Scientist: The target is a BolA family transcriptional regulator from Alphaproteobacteria.

Its sequence: MTAGTVAAAMERKLEQALAPDHLAVVDESDRHGGHAGARPGGQTHFRVEIVSAGFDGRSRLERQRLVYQILSEELAGPVHALSMTTRTPAEAAEDNEKHIK

The starting binder: SVEELFEAAKRNAALLAEYFRREGAELLAAAGLEPLGIPKISLEEKVDENGEPYLEAVYVAETSDGIKYLIFRVEPEDLEKILLEVLAAQ

Backbone model:
Amino acid sequence: MTAGTVAAAMERKLEQALAPDHLAVVDESDRHGGHAGARPGGQTHFRVEIVSAGFDGRSRLERQRLVYQILSEELAGPVHALSMTTRTPAEAAEDNEKHIK
Amino acid sequence: SVEELFEAAKRNAALLAEYFRREGAELLAAAGLEPLGIPKISLEEKVDENGEPYLEAVYVAETSDGIKYLIFRVEPEDLEKILLEVLAAQ
């Protein structure tokens, strides 16, 4: 989880492009690592959670397309599977309201 | 209604698959990759952690760097826009 990892490179690019209010890059390679054919070293399957005002005015699909474009180098190399959630700060605040007690 | 929307998606599954095949191909090309065969598209209705339905589209392509899985979460608002687009192109 240090500088130079695939996750760190993805975080850096997303921070530069979207200035997110929330960003999590989760290496999910271990969920597939129980198989005999799992690749050593991990860092091939990621889930990304992004909250950014940079998504304002874009549909959820347009946001996903933008994120894939930002991470094109990682997709060309080590990343095999990428999933994401992409929310604006307003949308994130709405989800938070659903948990008020 | 969201129920009617997902019924329309089922009736138009082939058009939706072609839509995501084009989306996936464009994203691979942007990454400097090309599919080595015919990419596979899977479409599945899912429910999120809040009980809200969405369509999961998965574009699966063999490339020179291995198999790539491009996963799209398509919520009802976006699904409606896509369906209108693909139907208008008929």
């Amino acid at each position: 989880m240090t500088a130079g990892t695939v996750a760190a490179a993805m975080e850096r690019k997303l921070e530069q492009a979207l200035a997110p209010d929330h960003l999590a890059v989760v290496d999910e390679s271990d969920r597939h690592g129980g198989h005999a054919g799992a690749r050593p070293g991990g860092q091939t399957h990621f889930r990304v959670e992004i909250v950014s005002a940079g998504f304002d005015g874009r549909s959820r699909l347009e946001r996903q397309r933008l994120v894939y474009q930002i991470l094109s180098e990682e997709l060309a190399g080590p990343v095999h599977a990428l999933s994401m959630t992409t929310r604006t700060p307003a949308e994130a605040a709405e989800d938070n309201e659903k948990h008020i007690k | 209604s969201v129920e009617e929307l997902f019924e329309a998606a089922k009736r138009n599954a082939a058009l939706l698959a072609e839509y995501f095949r084009r989306e996936g191909a464009e994203l691979l090309a942007a990454a400097g990759l090309e599919p080595l065969g015919i990419p596979k598209i899977s479409l599945e209705e899912k429910v999120d952690e809040n009980g809200e339905p969405y369509l999961e589209a998965v574009y699966v392509a063999e490339t020179s760097d291995g198999i790539k899985y491009l996963i799209f979460r398509v919520e009802p608002e976006d699904l409606e826009k896509i369906l209108l687009e693909v139907l208008a192109a008929q």

Colleague: All structures and binding outcomes here are predictions from a modelled interface, not measurements.

Scientist: The binder's Glu26, in helix 1, forms a salt bridge with target Arg65. How would p.Glu26Tyr change the interaction?

Colleague: It likely wouldn't, by the prediction. Tyrosine gives up the bridge and hydrogen-bonds to target Gln69, perhaps an even trade. The start remains the running best.

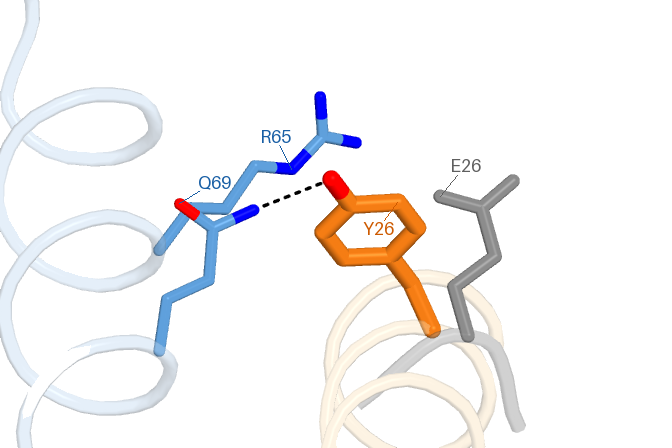
The p.Glu26Tyr swap, with the old side chain gray, the new one orange, and target Arg65 and Gln69 blue. Throughout, dashed lines are the polar contacts of just the one model drawn; the text goes by what most predictions agree on, which may be fewer bonds.

Scientist: Binder Phe72, in strand 3, rests against target Leu61 and Tyr68, while Asp78, in helix 2, hydrogen-bonds to the target backbone at Arg60 and Leu61. Should p.Phe72Leu with p.Asp78Gln bind worse?

Colleague: No, predicted binding is about the same. Leucine meets target Leu61 and Gln64, and glutamine only grazes Ser59 and Leu61. The swaps could be individually neutral or could cancel.

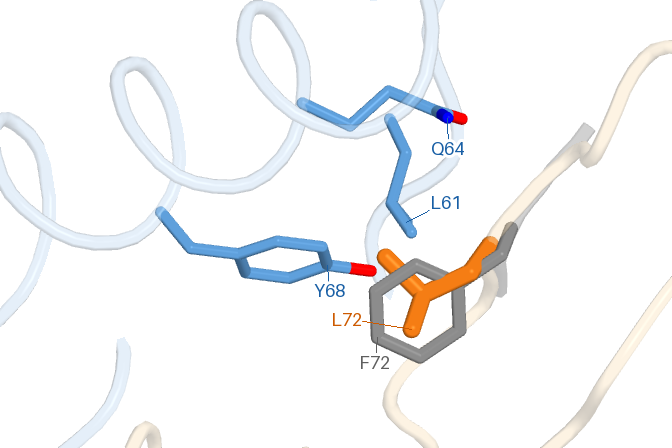
The p.Phe72Leu swap beside target Leu61, Gln64 and Tyr68.

Scientist: Binder Phe20, in helix 1, brushes target Leu61, and loop residue Asn50 brushes target Asp95. What is expected of p.Phe20Asp with p.Asn50Trp?

Colleague: Binding is predicted to suffer. Tryptophan lies against target His99, aspartate scarcely reaches Arg60, and contacts rearrange, with binder Tyr19 leaving target Leu61. A charge replacing an aromatic ring may unsettle helix 1, but either swap could be responsible.

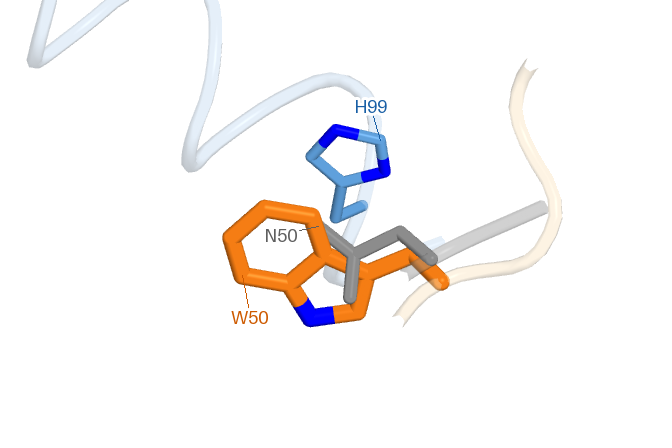
The p.Asn50Trp swap near target His99, with the old binder laid onto the new pose.

Scientist: Binder Leu27, in helix 1, sits against target Arg65 and Tyr68. Can I order p.Leu27Ile without losing binding?

Colleague: Yes, it is expected to hold steady. Isoleucine loses target Arg65 but keeps Tyr68, which may be enough.

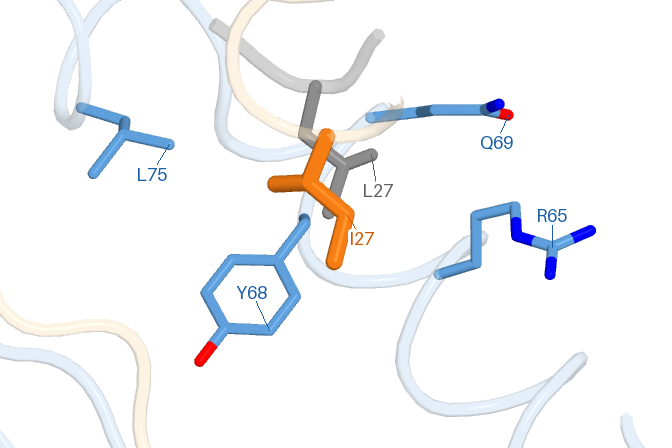
The p.Leu27Ile swap among target Arg65, Tyr68, Gln69 and Leu75.

Scientist: Besides its hydrogen bonds, binder Asp78 leans on target Arg60. How would p.Asp78Pro change the interaction?

Colleague: It is predicted to weaken it. Proline touches target Leu61 but loses the hydrogen bonds. Aspartate probably caps the exposed backbone NH groups at the start of that target helix, which proline's side chain cannot do.

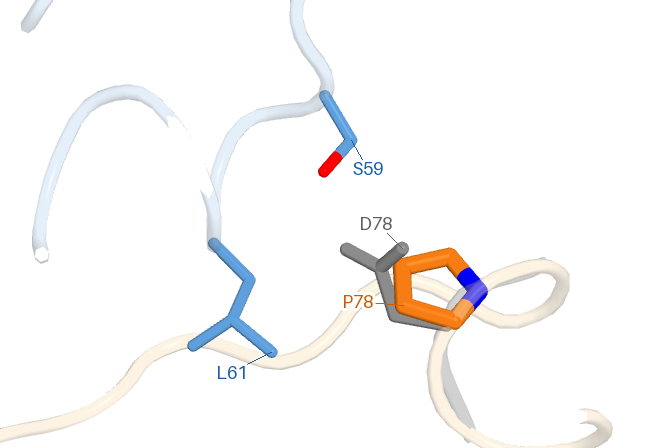
The p.Asp78Pro swap near target Ser59 and Leu61, with the old binder laid onto the new pose.

Scientist: At that same backbone contact, should p.Asp78Glu bind worse than the running best?

Colleague: No, about the same in the model. Glutamate hydrogen-bonds to target Ser59 and the Leu61 backbone, so a longer carboxylate seems able to do similar work.

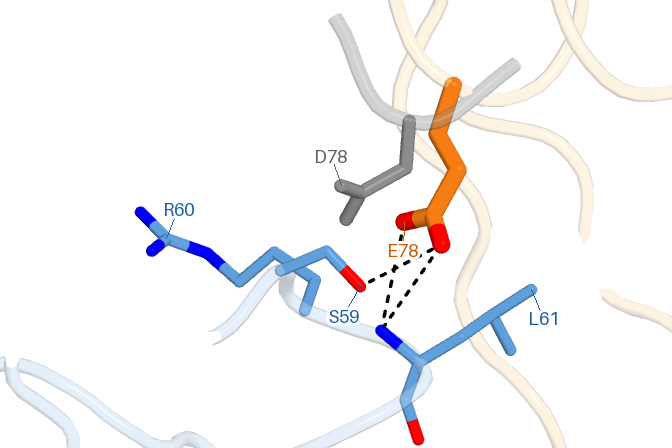
The p.Asp78Glu swap beside target Ser59, Arg60 and Leu61.

Scientist: Binder Ile71, in strand 3, touches target Ser83, and its backbone hydrogen-bonds to target Tyr68. What is the outlook for p.Ile71Glu?

Colleague: Comparable predicted binding. The packing goes but the backbone bond stays, suggesting that this side chain adds little.

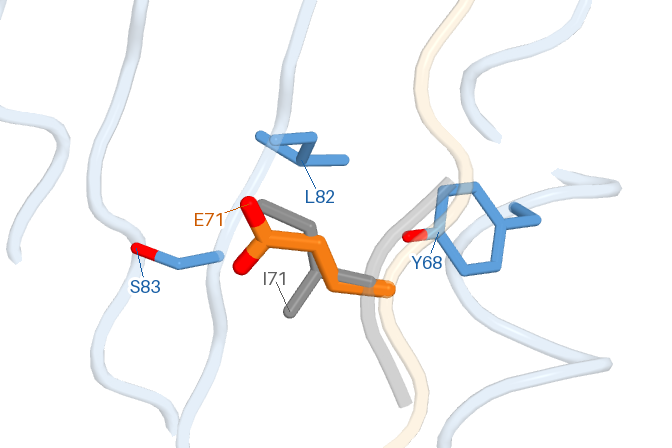
The p.Ile71Glu swap with target Tyr68, Leu82 and Ser83.

Scientist: Binder Asn50 only skims target Asp95. Can I order p.Asn50Asp without worry?

Colleague: Yes, modelled binding holds. Aspartate rests on target His99 and hydrogen-bonds to it, though that evidently adds little. The start is still the running best.

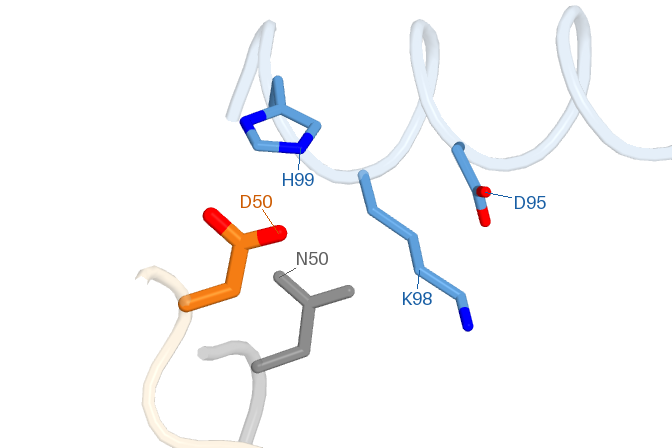
The p.Asn50Asp swap near target Asp95, Lys98 and His99.

Scientist: Binder Asp65, in a loop, lightly touches target Ala76, Gly77 and His80. What would p.Asp65Ala do to the interaction?

Colleague: It is predicted to strengthen it greatly, and this mutant becomes the running best. Alanine makes the same faint contacts, so they don't explain the gain. Possibly it avoids the cost of stripping water from a charge with no partner.

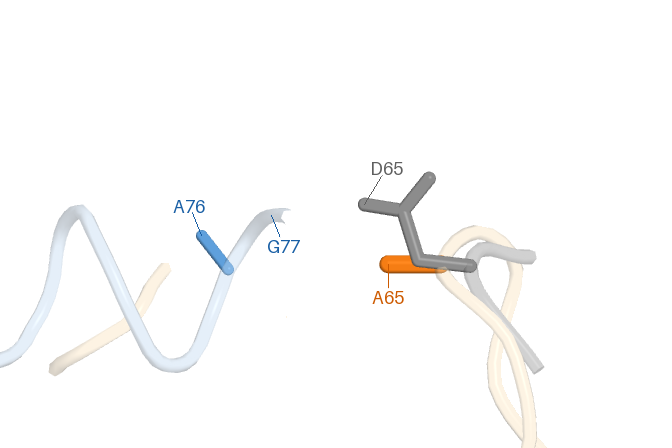
The p.Asp65Ala swap beside target Ala76 and Gly77.

Scientist: With Ala65 in place, binder Phe72 lies against target Leu61. Should p.Phe72Leu alone bind worse?

Colleague: No, it is predicted to bind better, and it is carried forward. Leucine contacts target Leu61, Gln64 and Tyr68, although binder Phe20 and Ile82 lose Leu61. The branched side chain may fit this helix face better. Earlier, Gln78 or the different background may have masked the benefit.

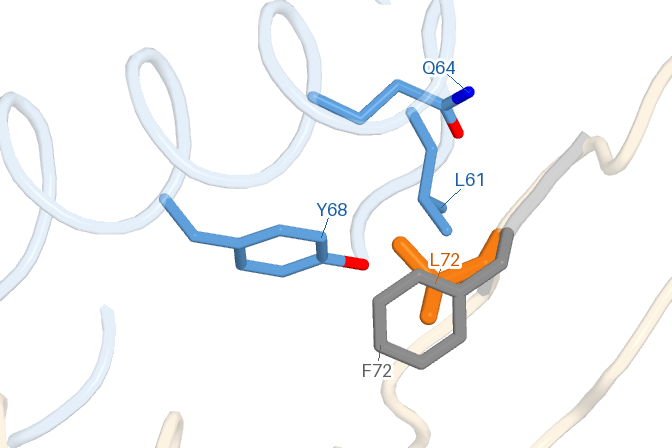
The p.Phe72Leu swap against target Leu61, Gln64 and Tyr68.

Scientist: Binder Ile71 now touches target Leu82 as well as Ser83. What do you expect from p.Ile71Trp?

Colleague: Impaired binding, according to the model. The old contacts persist, and binder Trp71 and Tyr69 even gain backbone bonds to target Leu82, so contacts don't account for it. The bulky ring may be hard to accommodate.

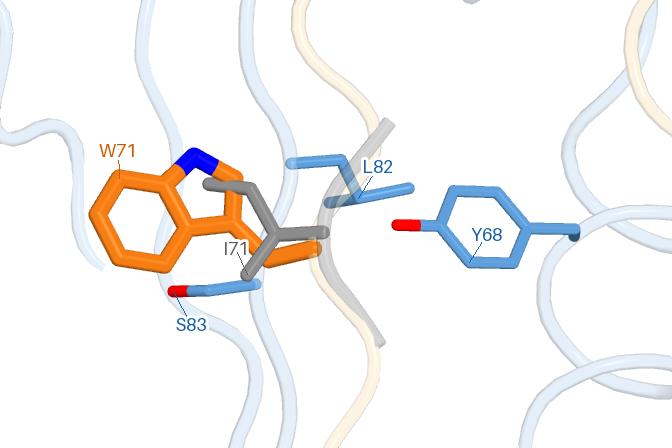
The p.Ile71Trp swap with target Tyr68, Leu82 and Ser83.

Scientist: Binder Asn50 now hydrogen-bonds to target Asp95, and Ala65 skims target Ala76, Gly77 and His80. Can I order p.Asn50Gln with p.Ala65Tyr and keep binding?

Colleague: No, predicted binding drops. Glutamine finds no lasting partner, tyrosine presses on target Ala76, and the binder shifts. Its Lys68 and Leu70 stop packing against target Leu75, and its Glu23 switches from target Arg65 to Arg60. Tyrosine's bulk might drive this, but neither swap is isolated.

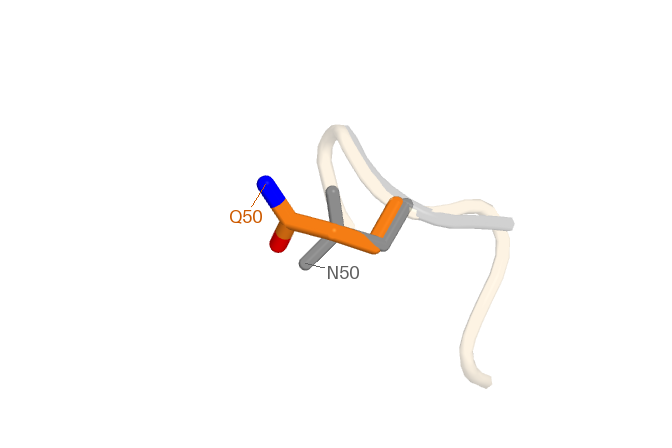
The p.Asn50Gln swap, with the old binder laid onto the new pose and no target residue near enough to draw.

Scientist: Binder Glu23, in helix 1, and Glu75, in a loop, form salt bridges with target Arg65 and Arg60 respectively. How would p.Glu23Tyr with p.Glu75Tyr change things?

Colleague: They strengthen predicted binding, making this mutant the running best. Tyr23 lies against target Leu61 and Arg65 and hydrogen-bonds to the Leu61 backbone, while Tyr75 rests on target Arg60. Binder Glu26 bridges to target Arg65, and binder Tyr69 and Ile71 pair with the target's Leu82 backbone. Rings against arginines may be worth more than exposed salt bridges, though the credit belongs to the pair.

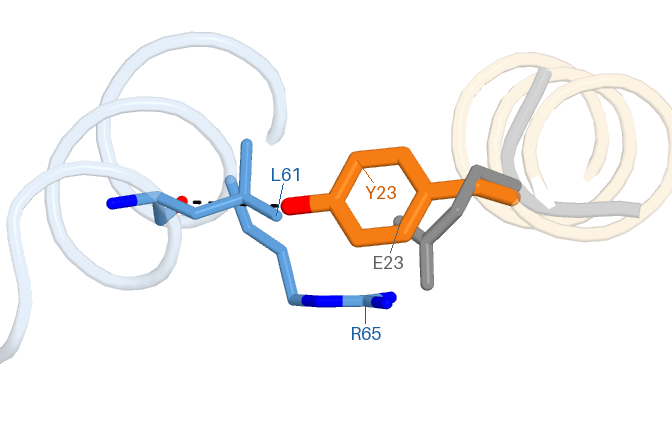
The p.Glu23Tyr swap beside target Leu61 and Arg65.

Scientist: Binder Glu26 has that bridge, and Lys68, in strand 3, hydrogen-bonds to the target backbone at Leu75, Gly77 and Val79. Should p.Glu26Lys with p.Lys68Arg bind worse?

Colleague: No, the prediction is about level, so the running best stays. Lys26 puts a like charge near target Arg65, while Arg68 keeps the backbone bonds and adds target Ala76. Either the effects offset, or the bridge matters little, as Tyr26 also suggests.

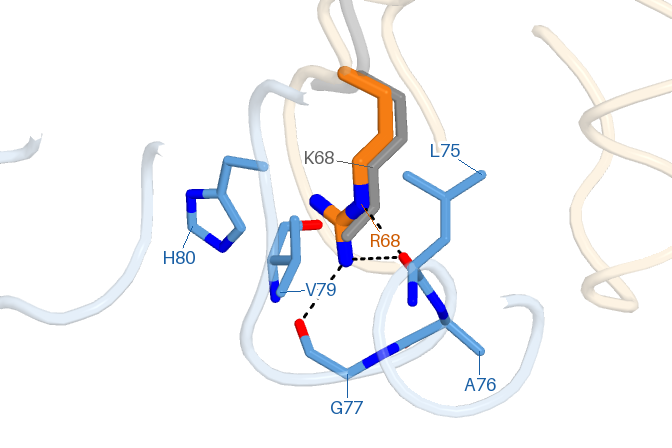
The p.Lys68Arg swap among target Leu75, Ala76, Gly77, Val79 and His80.

Scientist: Binder Ala65 grazes the target around Ala76, and the backbone of Arg73, in strand 3, bonds to target Gln64. What is the forecast for p.Ala65Leu with p.Arg73His?

Colleague: Predicted binding is comparable, so neither is kept. Leucine settles against target Ala76, and histidine retains the bond, presumably because it needs only the backbone.

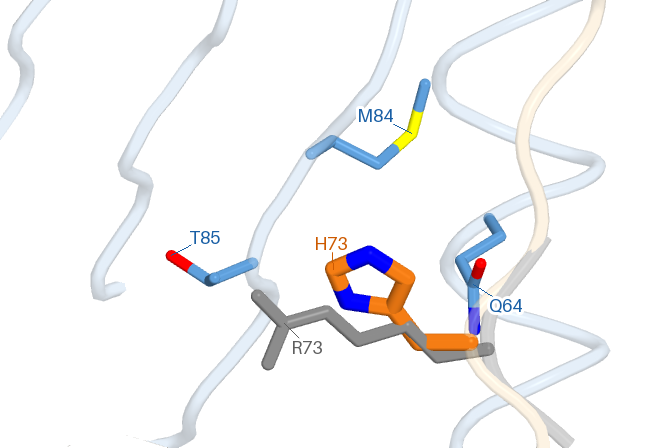
The p.Arg73His swap near target Gln64, Met84 and Thr85.

Scientist: Binder Leu70, in strand 3, nestles against target Tyr68 and Leu75. Is p.Leu70Glu safe to order?

Colleague: No, predicted binding falls sharply. Glutamate keeps target Tyr68 but loses Leu75, and the neighbouring backbone bonds to target Leu82 disappear. Burying a charge in this hydrophobic patch probably disrupts the strand pairing.

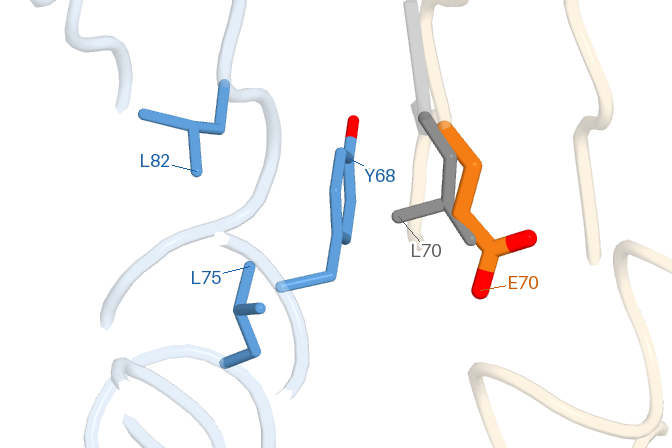
The p.Leu70Glu swap with target Tyr68, Leu75 and Leu82.

Scientist: Which design is best overall?

Colleague: The one carrying p.Asp65Ala, p.Phe72Leu, p.Glu23Tyr and p.Glu75Tyr. It has a confidently modelled interface and is predicted to bind far better than the start.

Its sequence: SVEELFEAAKRNAALLAEYFRRYGAELLAAAGLEPLGIPKISLEEKVDENGEPYLEAVYVAETSAGIKYLILRVYPEDLEKILLEVLAAQ

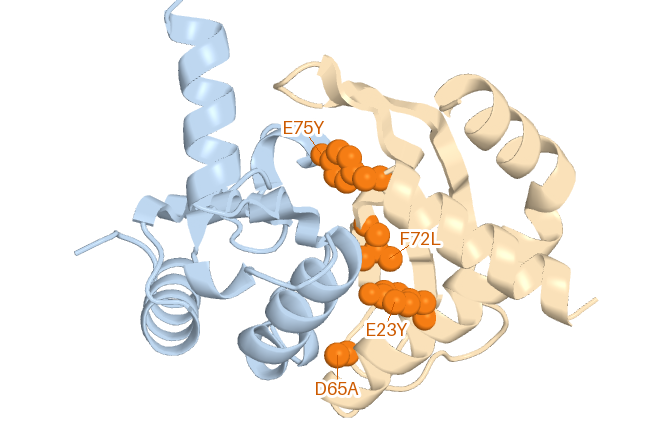
The final complex, with the target pale blue, the binder pale orange and the changed side chains as orange spheres.

Scientist: What does this target want from a binder?

Colleague: The predictions favor a strand whose backbone, at binder positions 69 and 71, pairs with target His80 and Leu82. Along it, they favor leucines at 70 and 72 facing the target helix, and lysine or arginine at 68 reaching backbone carbonyls. Around the strand, they favor alanine at 65, tyrosines together at 23 and 75 against the target's arginines, and a carboxylate at 78. Binder position 26 appears tolerant.

They disfavor, above all, an acidic residue at 70 or 65, and also proline at 78 and tryptophan at 71. Extra contacts alone don't ensure better predicted binding.